The target is an acylphosphatase-like domain-containing protein from Anaerolineae.

Target sequence: MSEAWTYEIEVQGRIGERWAHWFDDMLVTARGEAQSARTTLTGTVADQAALLGLLQKLYTLGLPLLLVRRK

Starting nanobody, numbered sequentially along the chain: QVQLQESGGGLVQAGGSLRLSCAASGNINHLYEDGWYRQAPGKEREFVAAIYNGRLALYADSVKGRFTISRDNAKNTVYLQMNSLKPEDTAVYYCASDDGLYWGQGTQVTVSS

Predicted starting complex, target first:
């Protein structure tokens, strides 16, 4: 039986918080600017299939994945 | 440094359409989103639409279904197609990059009844 987990996902690039609902209302925190910009998405994800779906959304935006951590 | 140059504003009757353009130049390779904002006299500037990396668009509720944002990557130009215009759409429209890091000069849109 799969349980929801909190994940921390970091990508290179800036994603403003107005886009949060597209990421299933993950908390979206951007920092830095230009080449140093990074964005952390934090929130509860229902299962591994939902995690893969979220990562695919980030991939379609063309943002390099830096970190995935289950908390 | 980035420069944003708007065009396409003007006077239009209610129910009509306009297409705004925003050409970007300068060091633009590290910008992630393009947006349109508007400010009517006596009101605060408000969000209209944004597009992330030319791929994912968001709209204010007041313009959903009537306005479409898009980007031509070859021309470094962002568009706002405005259909079914209403008098309450009258405002100065500003394009912006990366949630207001850079702003254009504004273009007037006036919708007469």
């Amino acid at each position: 039986m799969s349980e929801a987990w909190t994940y921390e996902i970091e990508v290179q690039g800036r994603i403003g918080e107005r886009w949060a609902h597209w990421f299933d209302d993950m908390l979206v925190t951007a920092r830095g600017e230009a080449q140093s910009a990074r964005t952390t998405l934090t929130g509860t994800v229902a299962d591994q299939a939902a995690l893969l779906g979220l990562l695919q959304k980030l991939y379609t935006l063309g943002l390099p994945l830096l970190l995935v951590r289950r908390k | 440094q980035v420069q944003l140059q708007e065009s396409g504003g003007g006077l239009v009757q209610a129910g009509g359409s306009l297409r705004l353009s925003c050409a970007a130049s300068g060091n633009i390779n590290h910008l992630y989103e393009d947006g349109w904002y508007r400010q009517a006299p006596g009101k605060e500037r408000e969000f209209v639409a944004a597009i992330y990396n030319g791929r994912l668009a968001l709209y204010a509720d007041s313009v959903k279904g009537r306005f479409t944002i898009s980007r031509d990557n070859a021309k470094n130009t962002v568009y706002l197609q405005m259909n079914s215009l209403k008098p309450e759409d009258t405002a100065v429209y500003y394009c912006a990059s990366d949630d207001g890091l850079y702003w254009g000069q504004g273009t007037q849109v006036t919708v007469s009844s």

All structures and binding effects here are computed rather than measured.

Design 1 makes the replacements Tyr32Ser, Ile51Phe and Ala57Gly in the starting nanobody, its parent. Tyr32, in CDR1, rests against the target's Gly13, Arg14 and Leu63, while Ile51 and Ala57, in CDR2, only graze target Trp19. Would this variant bind better or worse than the parent?

Prediction: Far worse, with no reliable binding arrangement. Losing the tyrosine ring may contribute, but the three effects cannot be separated.

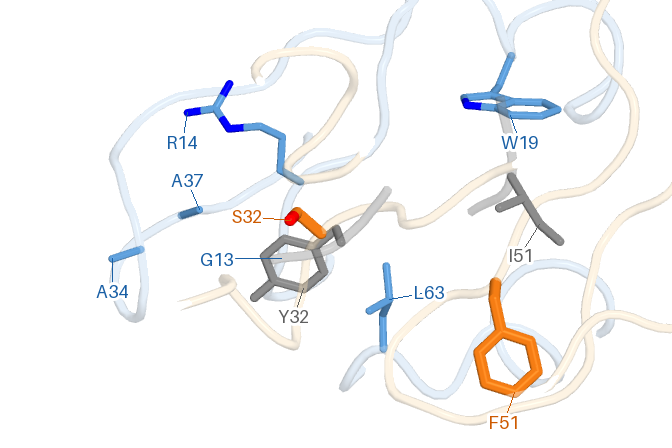
Tyr32Ser and Ile51Phe near target Gly13, Arg14, Trp19 and Leu63, with old side chains gray, new ones orange and target residues blue. Each close-up shows one of several predicted models, with close polar atoms joined by dashes; the text counts only contacts that most of the models share.

Design 2 combines Ile51Leu, Tyr52Asn and Leu56Arg in CDR2. Ile51 skims target Trp19. Tyr52 hydrogen-bonds to the target's Arg14 backbone and lies against Arg14, Ile15, Trp19, Leu61 and Leu63, while Leu56 touches target Trp19, Trp22 and Leu61. Does this make a better binder?

Prediction: No, a worse one, whose placement is uncertain. Polar and charged side chains probably suit this largely hydrophobic patch poorly.

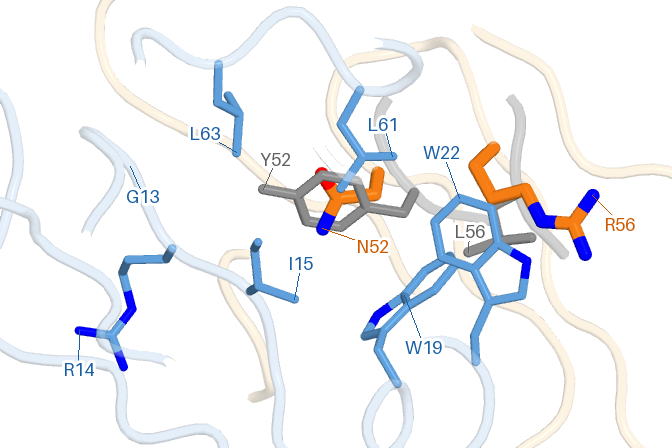
Tyr52Asn and Leu56Arg beside target Arg14, Ile15, Trp19, Trp22 and Leu61.

Design 3 carries Tyr32Arg, Asn53Arg and Arg55Gly. Tyr32 covers target Gly13, Arg14 and Leu63. In CDR2, Asn53 hydrogen-bonds to the target's Leu61 backbone, and Arg55 bonds to its Thr60 backbone and touches Leu61. Is this variant predicted to be the better binder?

Prediction: No, far worse, with no dependable docking. Added positive charge near target Arg14 and the missing side chain at 55 are both possible causes.

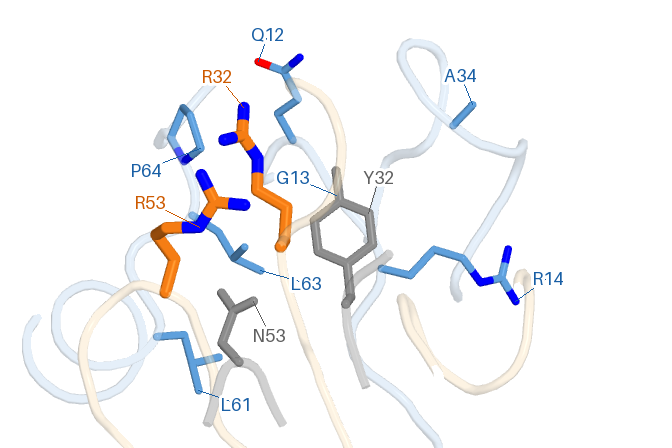
Tyr32Arg and Asn53Arg near target Gly13, Arg14, Leu61 and Leu63.

Design 4 has only His30Ser, shortening a CDR1 residue that touches target Ala34 and Gln35. Does it loosen the binder's hold?

Prediction: No, the hold is about the same. Ser30 keeps Ala34 but loses Gln35, and binder Leu58 leaves target His21. Those contacts appear to matter little.

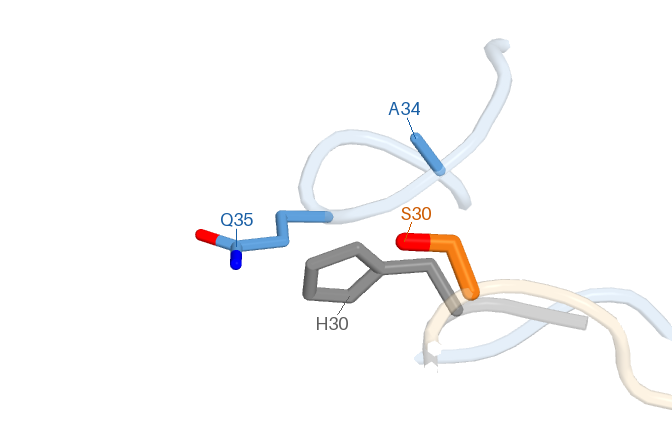
His30Ser beside target Ala34 and Gln35.

Design 5 brings together Glu33Arg, Arg55Lys and Leu58Gly. Glu33, in CDR1, forms a salt bridge with target Arg18, and both touches and hydrogen-bonds to target Trp19. Arg55 meets target Thr60 and Leu61, and CDR2's Leu58 lies on target Arg18, Trp19 and His21. Is the binder stickier?

Prediction: No, far less sticky, and no convincing complex emerges. Arg33 could repel target Arg18 and glycine removes a packing side chain, though neither is tested alone.

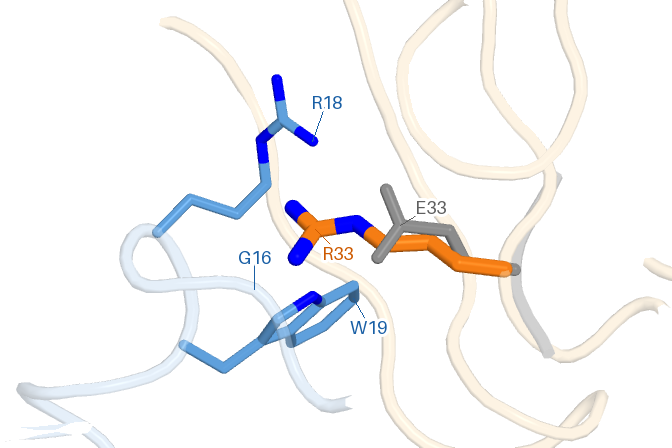
Glu33Arg, laid onto the parent's pose, near target Gly16, Arg18 and Trp19.

Design 6 introduces Tyr32Leu, Ile51Leu and Leu58Met. Tyr32 contacts target Gly13, Arg14 and Leu63, Ile51 brushes Trp19, and Leu58 meets Arg18, Trp19 and His21. What is the effect on binding?

Prediction: Roughly neutral. Leu32 retains only target Gly13, while Leu51 and Met58 match their predecessors' contacts. Keeping all three positions hydrophobic may help, and an aromatic ring at 32 is not essential in this combination.

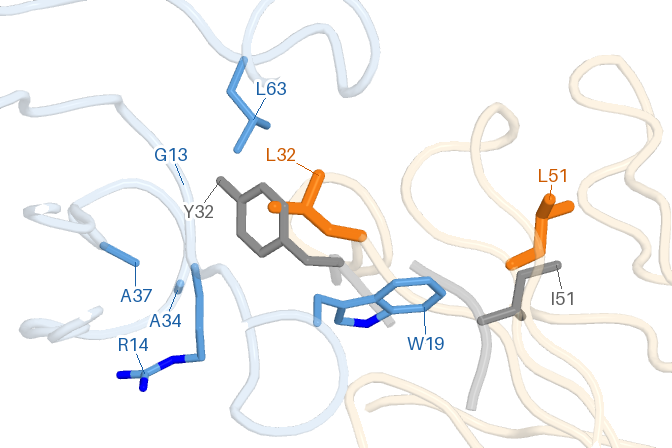
Tyr32Leu and Ile51Leu near target Gly13, Arg14, Trp19 and Leu63.

Design 7 makes Arg55Gly alone, removing the side chain of a residue that bonds to the target's Thr60 backbone and leans on Leu61. Would it bind better or worse than the parent?

Prediction: Worse, with no trustworthy pose. Glycine likely gives up the packing against target Leu61 and may make CDR2 more flexible.

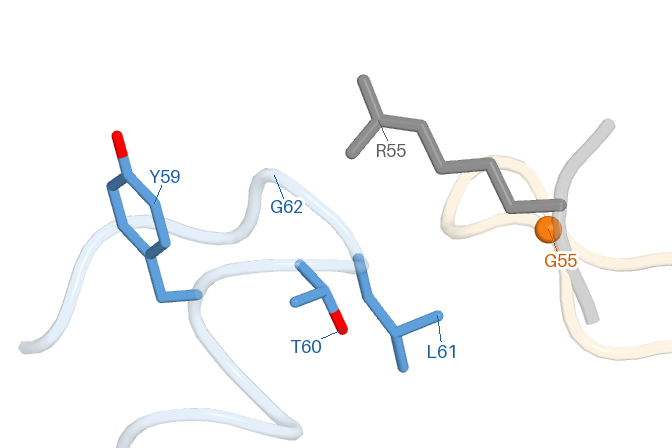
Arg55Gly, laid onto the parent's pose, beside target Thr60 and Leu61.

Design 8 combines Asn53Ile, Arg55His and Leu56Met. Asn53 and Arg55 hydrogen-bond to the target backbone at Leu61 and Thr60 respectively. Arg55 also touches target Leu61, as does Leu56, which reaches Trp19 and Trp22 too. Does this make a better binder?

Prediction: Yes, and it becomes the parent. Both hydrogen bonds go. Ile53 grazes target Leu61 and Leu63, His55 rests on Leu61, and Met56 meets Trp19, Trp22 and now Phe23 instead of Leu61. Binder Asp98 gains a salt bridge to target Arg14, while binder Tyr52 and Leu58 lose Leu63 and His21 respectively. Flexible methionine may fit the aromatic patch well, but no single replacement can take the credit.

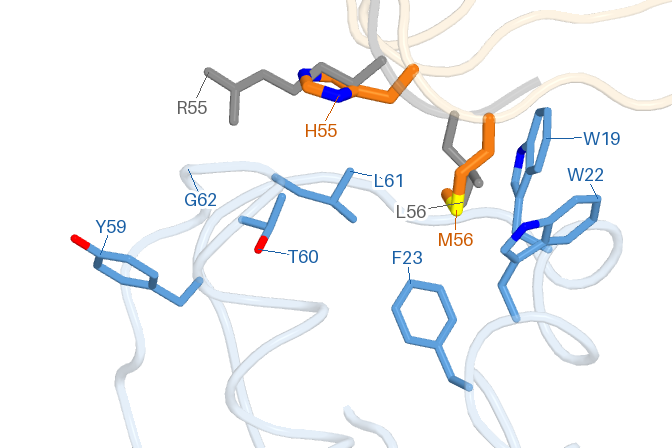
Leu56Met and Arg55His near target Trp19, Trp22, Phe23, Thr60 and Leu61.

Design 9 makes His30Tyr, at a residue that touches target Ala34 in the new parent. Is this variant predicted to be the better binder?

Prediction: No, comparable. Tyr30 reaches target Gln35 as well, while binder Asp98 loses its salt bridge to Arg14. With serine also tolerated, position 30 seems permissive.

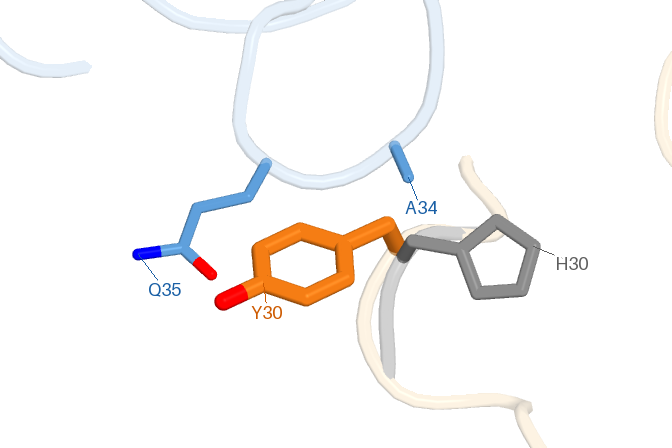
His30Tyr beside target Ala34 and Gln35.

Design 10 has Tyr52Gln. The tyrosine bonds to the target's Arg14 backbone and nestles against Arg14, Ile15, Trp19 and Leu61. Does the replacement weaken the hold?

Prediction: Yes, greatly, leaving no credible pose. Glutamine can form hydrogen bonds but probably cannot replace the broad ring among these side chains.

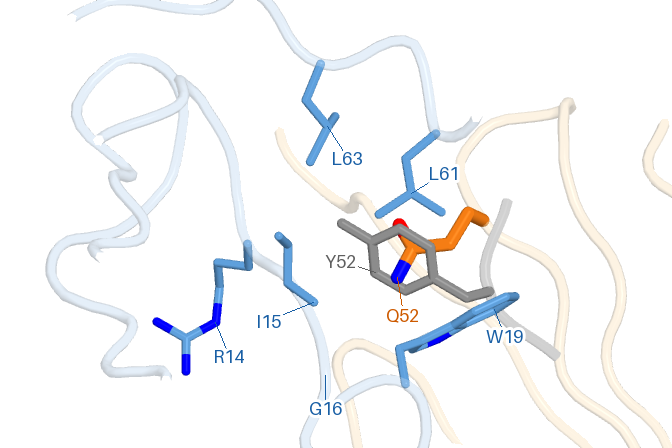
Tyr52Gln among target Arg14, Ile15, Trp19 and Leu61.

Design 11 makes Ile51Trp, enlarging a residue in only glancing contact with target Trp19. Is the binder stickier?

Prediction: No, less sticky. Trp51 still only grazes Trp19. The bridge from binder Asp98 to target Arg14 disappears, but design 9 loses it without penalty, so the contacts leave this unexplained. The bulk might disturb CDR2 itself.

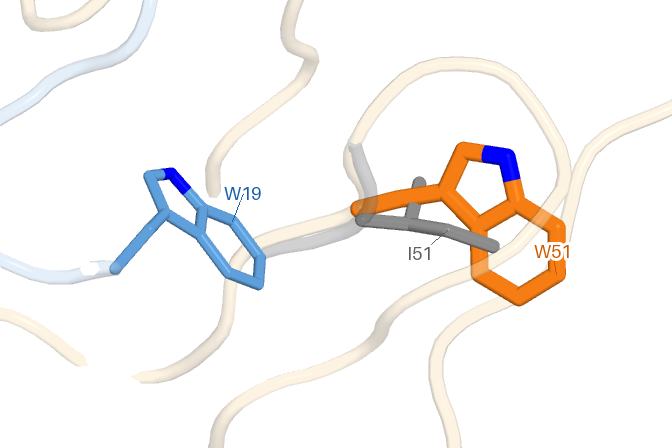
Ile51Trp near target Trp19.

Design 12 carries Ile51Tyr, Leu58Ile and Asp99Glu. Ile51 brushes target Trp19, Leu58 now lies on target Arg18, Trp19 and Trp22, and Asp99, in CDR3, forms a salt bridge with target Arg18. What is the effect on binding?

Prediction: Unfavorable. Tyr51 adds no contact, Ile58 keeps only Trp19, and binder Asp98 loses target Arg14. Glu99 preserves the bridge and also packs against Arg18. Reduced coverage at 58 or bulk at 51 could be responsible.

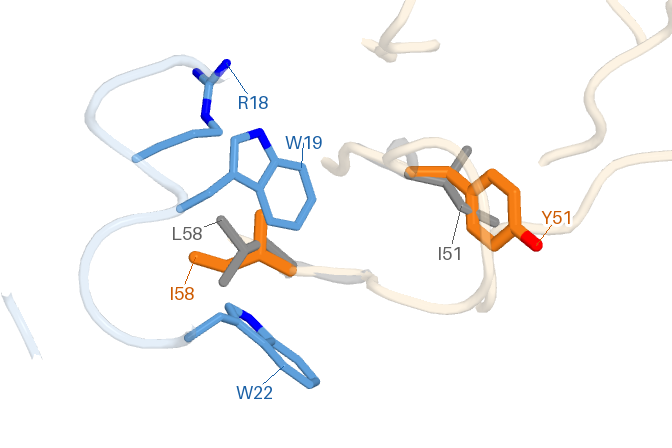
Leu58Ile and Ile51Tyr near target Arg18, Trp19 and Trp22.

Design 13 introduces Asn27Arg, Ala57Leu and Asp99Lys. Asn27, in CDR1, skims target Gln35, Ala57 skims Trp19 and Trp22, and Asp99 pairs with Arg18. Would it bind better or worse than the parent?

Prediction: Worse. Arg27 finds no lasting partner, and Leu57 stays marginal. Lys99 touches target Arg18 without a salt bridge, and the binder's framework Phe47 loses contact with that arginine. The charge reversal is a plausible cause, though not isolated.

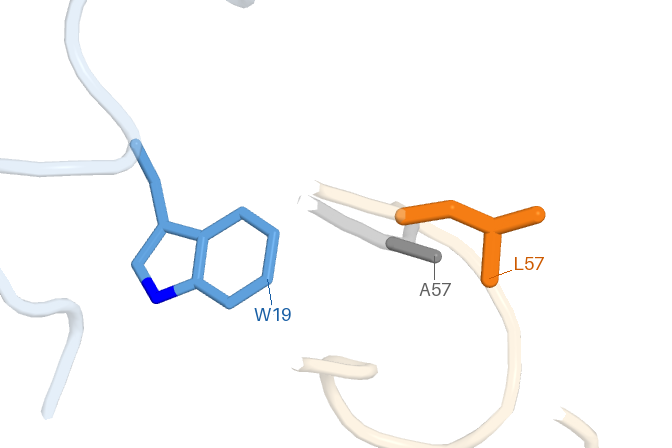
Ala57Leu near target Trp19.

Design 14 makes Ile53Leu, at a residue lightly touching target Leu61 and Leu63. Does this make a better binder?

Prediction: Yes, and it becomes the parent. Leu53 touches the same leucines just as lightly, and the binder's framework Tyr37 and Phe47 lose their hydrogen bond and packing with target Arg18. The contacts do not explain the gain; leucine, branching farther from the backbone, may suit the loop better.

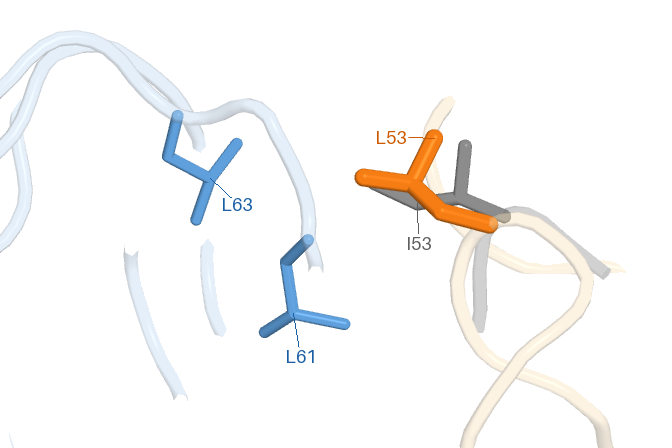
Ile53Leu beside target Leu61 and Leu63.

Design 15 combines Tyr32Ile, Ile51Arg and Tyr52Phe. Tyr32 lies on target Gly13, Arg14 and Leu63, and Ile51 grazes Trp19. Tyr52 bonds to the target's Arg14 backbone and contacts Arg14, Ile15, Trp19 and Leu61. Is this variant predicted to be the better binder?

Prediction: No, far worse, and the binder shifts. Ile32 now meets target Leu61 and Leu63, Phe52 meets Trp19 and Phe23, and Arg51 stays peripheral. The framework regains Arg18 and binder Asp99 touches Arg14, but binder His30, His55 and Met56 lose Ala34, Leu61 and Phe23 respectively. Removing the hydroxyl at 52 may release an anchor, although the other replacements could contribute.

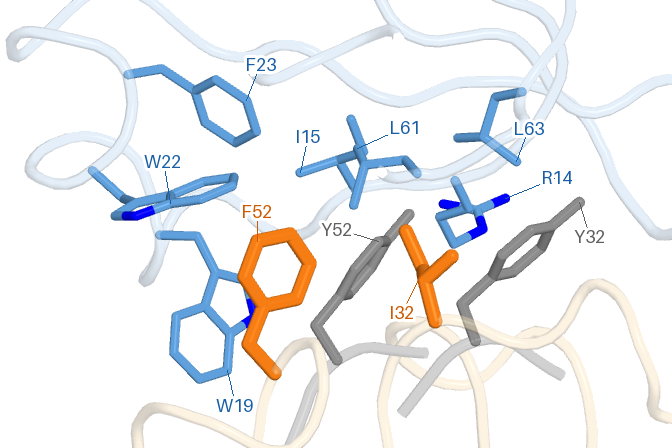
Tyr52Phe and Tyr32Ile near target Arg14, Trp19, Phe23, Leu61 and Leu63.

Design 16 has Tyr52His, exchanging the ring that bonds to the target's Arg14 backbone and lies among Arg14, Ile15, Trp19 and Leu61. Does it loosen the hold?

Prediction: Yes, greatly. His52 keeps the hydrogen bond and loses only the packing on Arg14. Binder Leu53 even settles onto target Leu63, and His55 bonds to the Thr60 backbone. The hydrogen bond at 52 thus seems insufficient without tyrosine's larger, more hydrophobic ring.

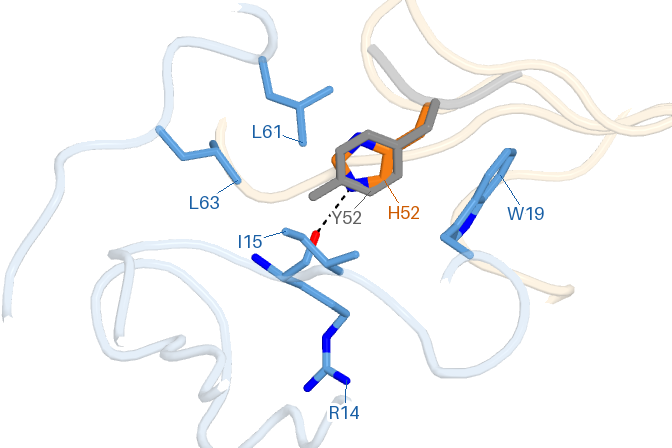
Tyr52His among target Arg14, Ile15, Trp19 and Leu61.

Design 17 carries Asn29Gly, Tyr32Trp and Ala50Leu. Asn29, in CDR1, has no stable target contact, Tyr32 covers target Gly13, Arg14 and Leu63, and CDR2's Ala50 sits against target Trp19. Is the binder stickier?

Prediction: No, far less sticky. Gly29 remains unengaged and Trp32 loses Leu63. Leu50 adds target Arg18, while binder Glu33 stops packing on Trp19. The larger side chains may crowd the interface, but their shares are unknown.

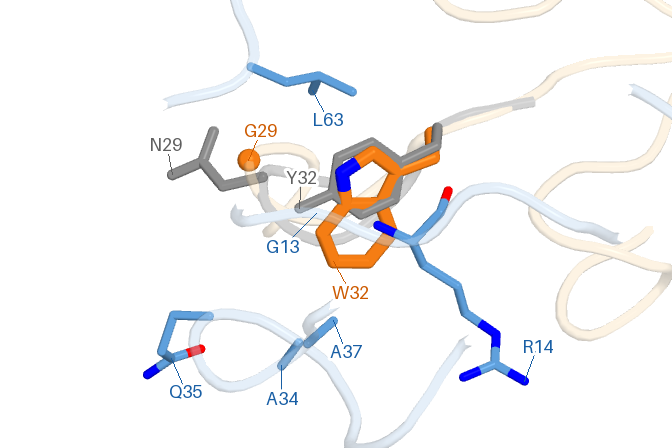
Tyr32Trp and Asn29Gly near target Gly13, Arg14, Ala34 and Leu63.

Design 18 makes Tyr32Thr alone, replacing the ring that lies on target Gly13, Arg14 and Leu63. What is the effect on binding?

Prediction: Strongly unfavorable. Thr32 trades that packing for a hydrogen bond to the Arg14 backbone, and binder Leu53 gains target Leu63. Since leucine is tolerated in design 6, threonine may simply be too small and polar here.

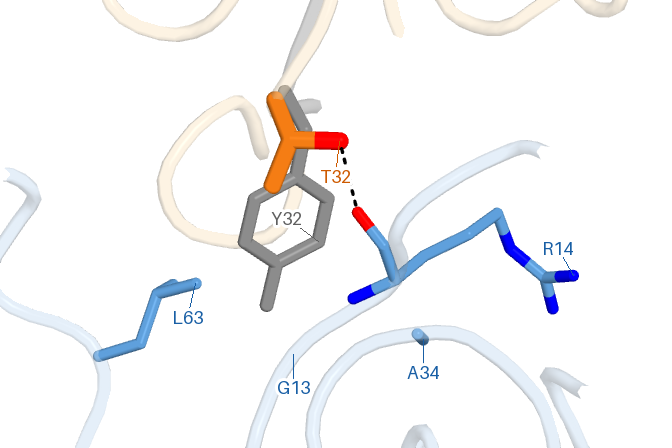
Tyr32Thr near target Gly13, Arg14 and Leu63.

The best design overall is design 14, carrying Asn53Leu, Arg55His and Leu56Met relative to the start. It is predicted to bind far better than the starting nanobody, with moderate confidence in the modelled interface.

Final sequence: QVQLQESGGGLVQAGGSLRLSCAASGNINHLYEDGWYRQAPGKEREFVAAIYLGHMALYADSVKGRFTISRDNAKNTVYLQMNSLKPEDTAVYYCASDDGLYWGQGTQVTVSS

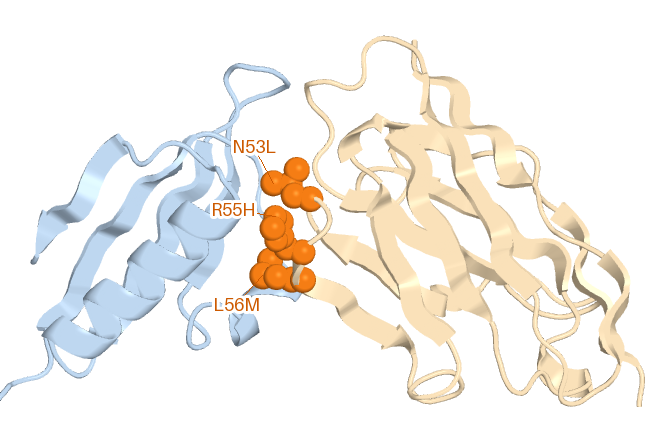
The final complex, with the target pale blue, the binder pale orange and side chains that differ from the start as orange spheres.

The predictions favor a binder that surrounds target Trp19 and its hydrophobic neighbors while offering negative charge to target Arg18. On the binder, they favor tyrosine at 52, for both its ring and its hydrogen bond to the target's Arg14 backbone, and tyrosine at 32 over target Gly13, Arg14 and Leu63, with leucine tolerated in one combination. Glu33 and Asp99 supply the salt bridges to Arg18, and small Ala50 and hydrophobic Leu58 flank Trp19. Leu53, His55 and Met56 work as a set along the target's Trp22, Phe23 and Leu61, while position 30 accepts small or large side chains.

The predictions disfavor smaller polar residues at 32 or 52, glycine at 55 and tryptophan at 51. On the weaker evidence of combined replacements, they also disfavor positive charge facing target Arg18, extra bulk at 50 and reduced packing at 58.